A binder for this site has to cover a mostly helical surface where greasy and charged side chains lie close together. Alanines, methionines, leucines and a phenylalanine offer nonpolar surface to bury, while the glutamates, lysine and arginine among them need either water or a polar partner. The target is a putative pterin-4-alpha-carbinolamine dehydratase from Pseudomonadota, and the binder is a nanobody.

Target sequence: MISKLTASERQAALAALPLWAEIPDRDAIHRSLRFKDFNAAFAFMTRVALMAEKMDHHPEWSNVYNRVDITLSTHDAGGLSERDLALAQFIDAAAPE

Starting nanobody sequence: EVQLVESGGGLVQAGGSLRLSCAASGRTSSLLTMGWFRQAPGKERTFVARIWVKPGITYYADSVKGRFTISRDNAKNTVYLQMNSLKPEDTAIYYCAAEDIRYLNGEPVYWGQGTQVTVSS

All structures and binding changes here come from computer predictions for each variant, and none is measured. Residues are numbered sequentially along each chain, without an antibody numbering scheme. Each mutant is compared with the parent, meaning the best design so far, which at first is the starting nanobody.

Would R50D leave the nanobody binding the target any differently from the parent? Yes, far more weakly, according to the prediction. In the parent, R50 of the binder's CDR2 loop forms a salt bridge with target E82. Aspartate is much shorter and has the opposite charge, and the mutant cannot be placed on the target with confidence. The likely reason is that an attraction is lost and a repulsion may take its place. R50 stays.

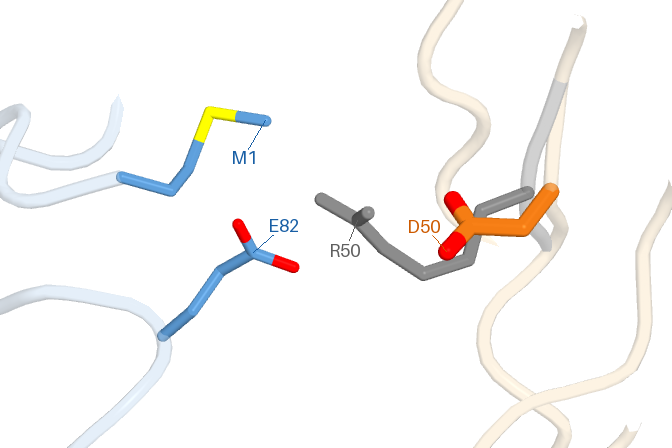
R50D laid onto the parent's pose with target M1 and E82, showing the old side chain in gray, the new one in orange and target residues in blue. The close-ups each come from a single predicted structure, whose polar contacts are dashed; the text follows the consensus of the predictions, so the two can differ.

Is P55I harmful or helpful to the complex? It is predicted to be harmful. Binder P55, in CDR2, rests against target A12 and A16. Isoleucine keeps these and also reaches A13, L85 and Q89, but the backbone hydrogen bond between binder K54 and target Q89 disappears. Proline restricts the backbone, so it may hold the loop in the shape that this bond needs. The wider contact does not appear to compensate, and the parent keeps P55.

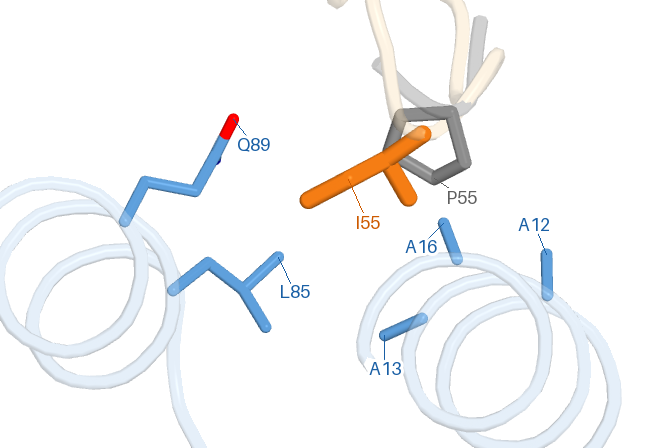
P55I with target A12, A13, A16, L85 and Q89.

Suppose I101M is introduced: what happens to binding? Predicted binding stays put. Binder I101, in CDR3, packs against target Q89 and F90. The longer, more flexible methionine only grazes those residues, along with M51 and A93. Firm local packing seems to be traded for a broader, lighter touch of about equal value, and the parent is unchanged.

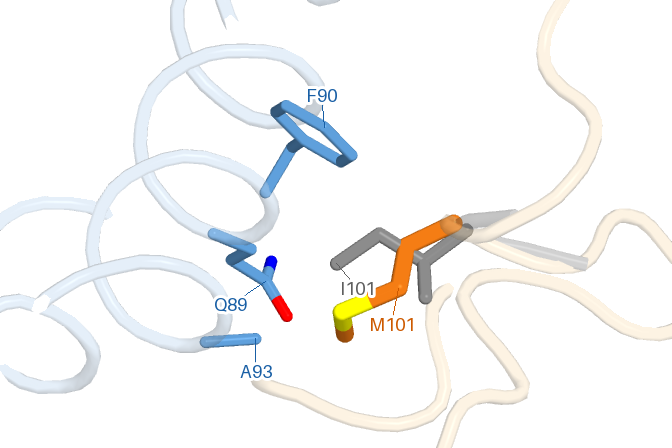
I101M with target Q89, F90 and A93.

Would Y59T change how the nanobody binds? No, the prediction is essentially the same. The ring of binder Y59, in CDR2, lies against target E9 and E82, whereas the small threonine just brushes E82. Since losing most of this contact costs so little, the ring probably contributes only modestly. With nothing gained, Y59 stays.

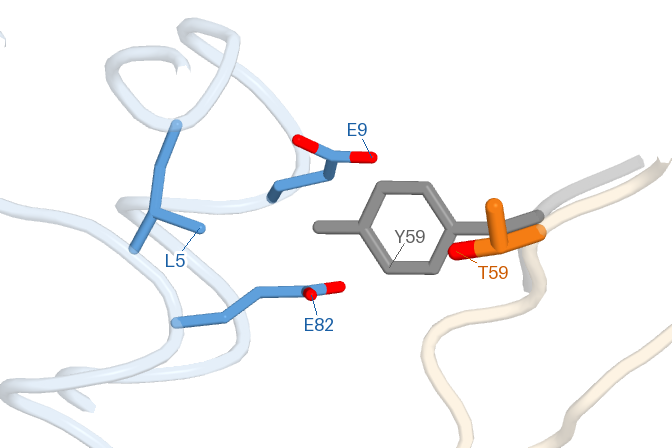
Y59T with target L5, E9 and E82.

Does L104Q harm or help the complex? It is predicted to do great harm. Binder L104, in CDR3, sits on a nonpolar patch formed by target M51, M55 and A86. With glutamine there, no reliable bound arrangement emerges. Its amide would presumably have to shed water against side chains that offer little hydrogen bonding in return. The substitution is dropped.

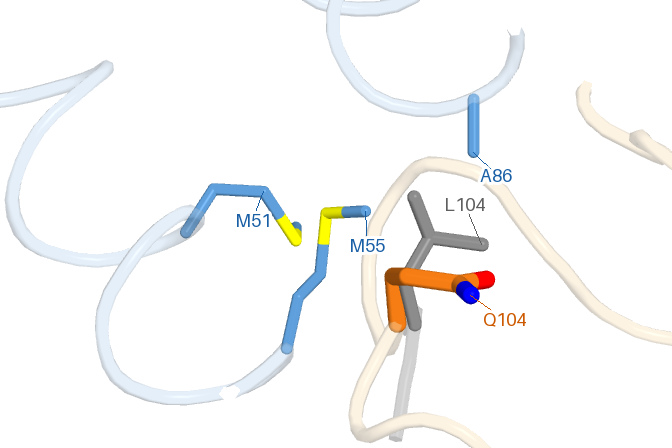
L104Q with target M51, M55 and A86.

If P55T is introduced, what happens to binding? Predicted binding decreases sharply. Where binder P55 lies against target A12 and A16, threonine brings a hydroxyl group and a freer backbone, and the mutant's position on the target becomes uncertain. Isoleucine also gives up the proline ring but remains nonpolar, and it does less damage. That suggests that both loop shape and a nonpolar surface matter here. P55 is retained.

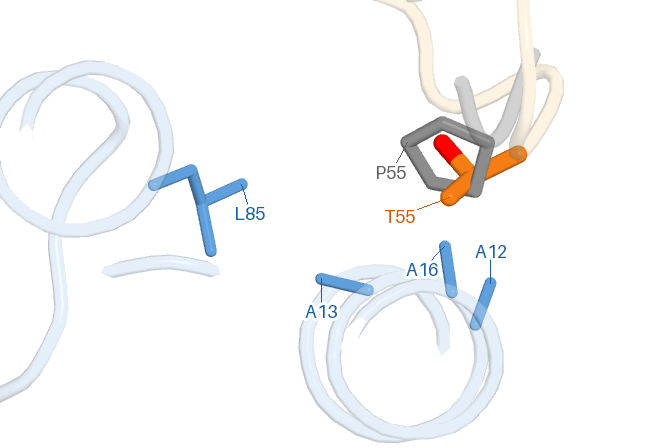
P55T with target A12, A13, A16 and L85.

Would R102H leave the nanobody binding any differently from the parent? Yes, it is predicted to bind more strongly. Binder R102, in CDR3, makes only glancing contact with target M51, and histidine does the same, so the contacts do not explain the gain. One possibility is that a compact, mostly neutral ring suits this spot better than a long, positively charged chain. The R102H mutant becomes the parent.

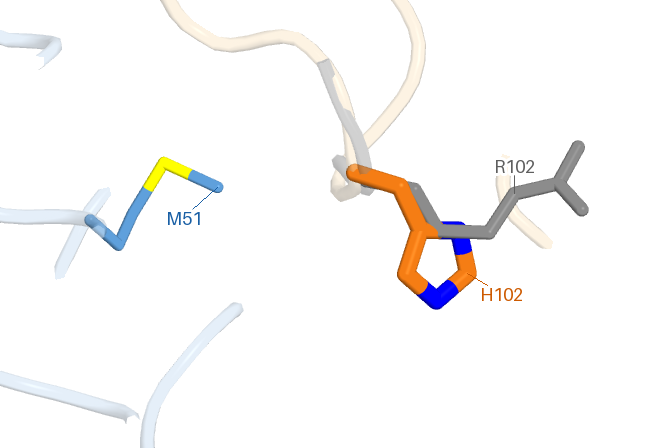
R102H with target M51.

With H102 in place, is P55I harmful or helpful? The prediction is that it is harmful. Isoleucine extends the contact of this binder position from target A12 and A16 to A13 and L85, and the backbone hydrogen bond from binder K54 to target Q89 is again lost. Seeing the same loss in two backgrounds strengthens the inference that proline supports the local backbone geometry. The parent remains the R102H design.

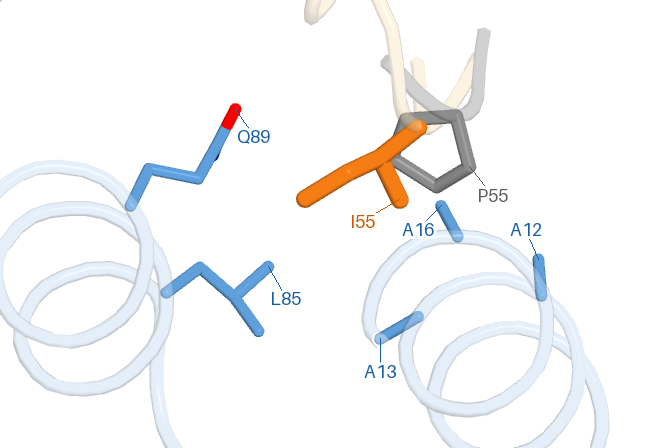
P55I with target A12, A13, A16, L85 and Q89.

What happens to binding when L104E is introduced? It is predicted to fall steeply. The binder leucine that covers target M51, M55 and A86 gives way to a carboxylate, and the mutant has no dependable placement on the target. Burying a charge against nonpolar side chains is generally costly. Because neutral glutamine also fares very badly, strong polarity is probably enough to cause trouble here, with or without a charge. L104E is set aside.

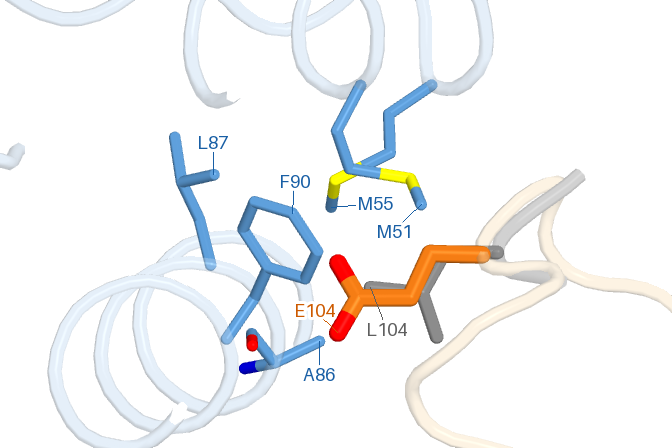
L104E laid onto the parent's pose, with target M51, M55, A86, L87 and F90.

Would W52Y make any difference to binding? Yes, the mutant is expected to bind more weakly. Binder W52, in CDR2, hydrogen bonds to target E82 and packs against E82, L85 and A86. Tyrosine still forms a hydrogen bond to E82 and still lies against E82 and L85, but it loses A86. Binder P55 gains contact with target L85, which is evidently not enough to offset the change. The broad double ring of tryptophan probably covers this stretch of helix better, so W52 stays.

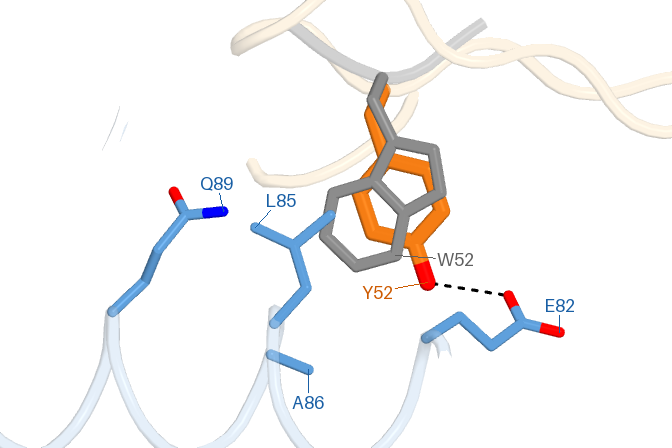
W52Y with target E82, L85, A86 and Q89.

Is L104Y harmful or helpful to the complex? It is predicted to be helpful. Binder L104 contacts target M51, M55 and A86; tyrosine keeps M55 and A86 and exchanges M51 for R83. Unlike glutamine or glutamate, it provides a broad nonpolar face and carries its polar group only at the tip. That plausibly suits a place where a greasy patch borders an arginine. The substitution is carried forward, giving a parent with H102 and Y104.

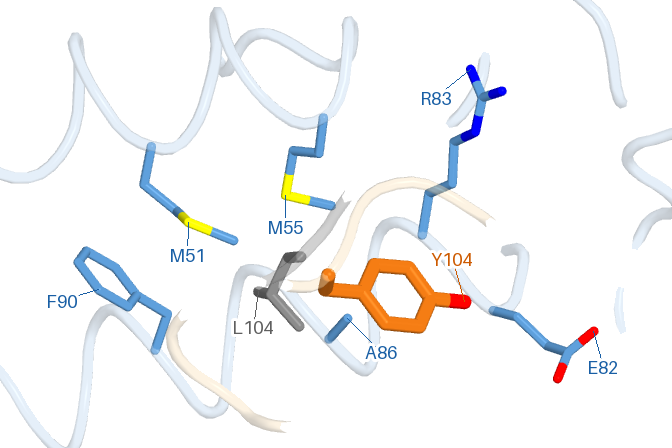
L104Y with target M51, M55, E82, R83, A86 and F90.

Suppose L32K is introduced: how does binding respond? The prediction is a large decrease. Binder L32, in CDR1, packs against target A86 and Q89, on the same helix that binder W52 contacts. With lysine, no confident model of the complex is obtained. Neither target residue can neutralize a positive charge, so the likely cost is an unpaired charge in place of snug nonpolar packing. L32 is kept.

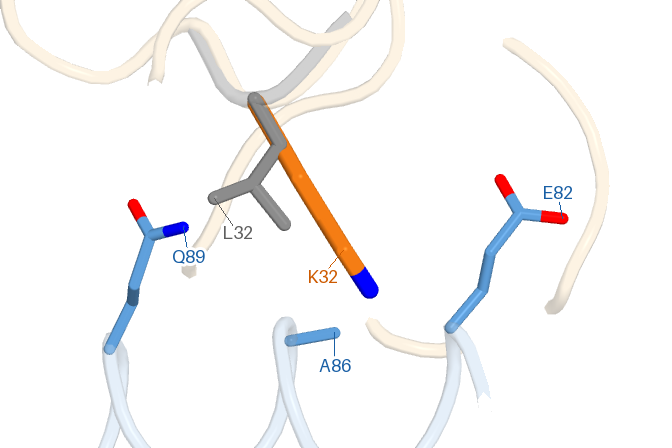
L32K laid onto the parent's pose, with target E82, A86 and Q89.

Would I101M change binding now that the parent carries H102 and Y104? Yes, the mutant is predicted to bind more strongly. Binder I101 contacts target Q89 and F90, and methionine now packs properly against both and against A93. Next door, binder H102 gains a backbone hydrogen bond to the target's K54. The same substitution is neutral in the starting design, so its value appears to depend on the surrounding CDR3, though these mutants cannot show whether H102, Y104 or both are responsible. M101 joins the parent.

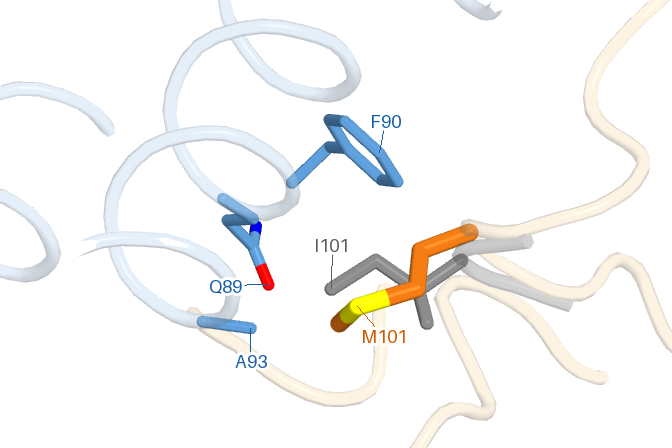
I101M with target Q89, F90 and A93.

Does T58A harm or help the complex? Neither; it is roughly neutral in the prediction. Binder T58, in CDR2, only skims target E9, and alanine makes no consistent contact with the target. Neighboring binder Y59 gains a hydrogen bond to E9, but no net benefit follows. Position 58 seems peripheral to the interface, and the parent keeps its threonine.

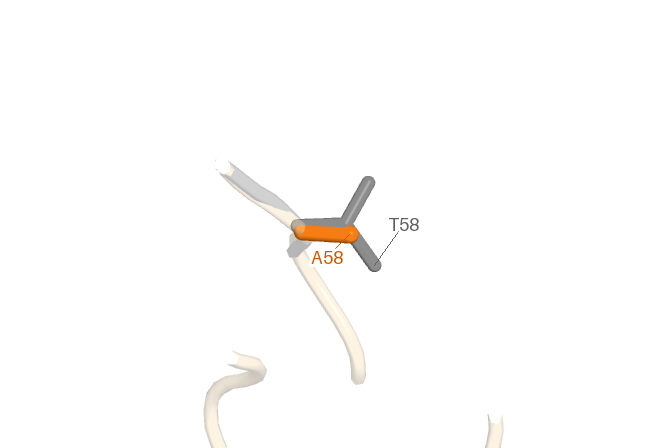
T58A, with no target residue close enough to be drawn.

If Y104P is introduced, what happens to binding? Predicted binding decreases. Binder Y104 lies against target M55, R83 and A86, while proline touches M51 and M55 and gives up R83 and A86. Being nonpolar may spare it the much larger losses seen with glutamine and glutamate. However, it seems too small to span the patch, and it may also constrain CDR3 unfavorably. Y104 stays.

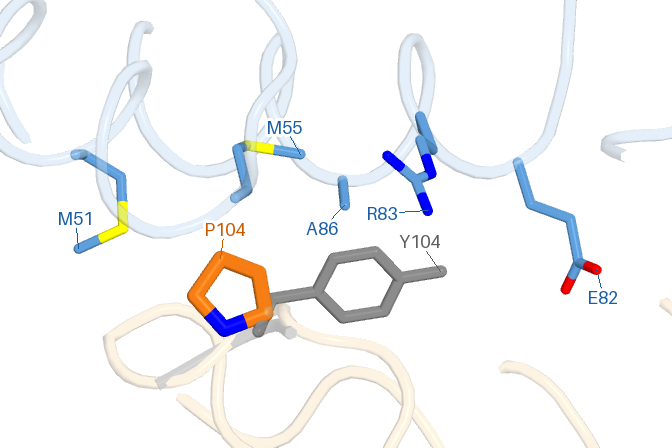
Y104P with target M51, M55, E82, R83 and A86.

Would I57V leave the nanobody binding any differently from the parent? Yes, more weakly, as modelled. In this parent, binder I57 in CDR2 packs against target E9 and A12. Valine, one carbon shorter, keeps E9 but no longer reaches A12. That extra reach probably accounts for the difference, and I57 is retained.

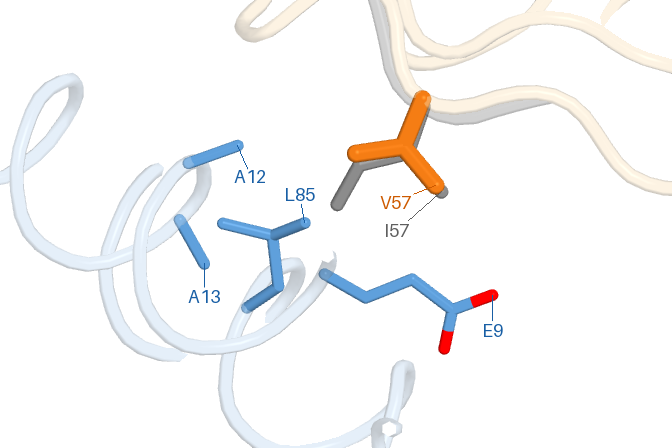
I57V with target E9, A12, A13 and L85.

The best design overall carries I101M, R102H and L104Y, all in CDR3. Its interface is modelled with confidence, and its predicted binding is far better than that of the starting nanobody.

Final nanobody sequence: EVQLVESGGGLVQAGGSLRLSCAASGRTSSLLTMGWFRQAPGKERTFVARIWVKPGITYYADSVKGRFTISRDNAKNTVYLQMNSLKPEDTAIYYCAAEDMHYYNGEPVYWGQGTQVTVSS

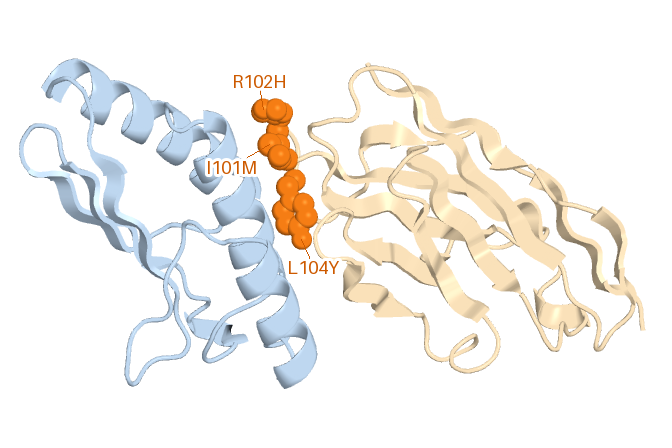
The whole final complex, with the target in pale blue, the binder in pale orange and the side chains that differ from the start as orange spheres.

What does this target want from a binder? The predictions favor a firm hold on the helix running from target E82 to A93. Binder R50 supplies a positive partner for E82, W52 adds a hydrogen bond and a large aromatic surface, and L32 gives nonpolar packing against A86 and Q89. Facing target A12 and A16, the predictions favor proline at binder position 55, which seems to preserve the backbone hydrogen bond from binder K54 to target Q89, and the full length of isoleucine at 57. Binder positions 58 and 59 tolerate the smaller residues tried.

In CDR3, the predictions favor tyrosine at 104 to span target M55, R83 and A86, and histidine over arginine at 102. With those two present, methionine at 101 is preferred, covering target Q89, F90 and A93. The changes they disfavor most are a negative charge opposite target E82, lysine at binder position 32, threonine at 55, and an amide or carboxylate at 104. Smaller side chains at binder positions 52, 57 and 104 also lower predicted binding, and extra contact at 55 does not pay when the neighboring backbone hydrogen bond is lost.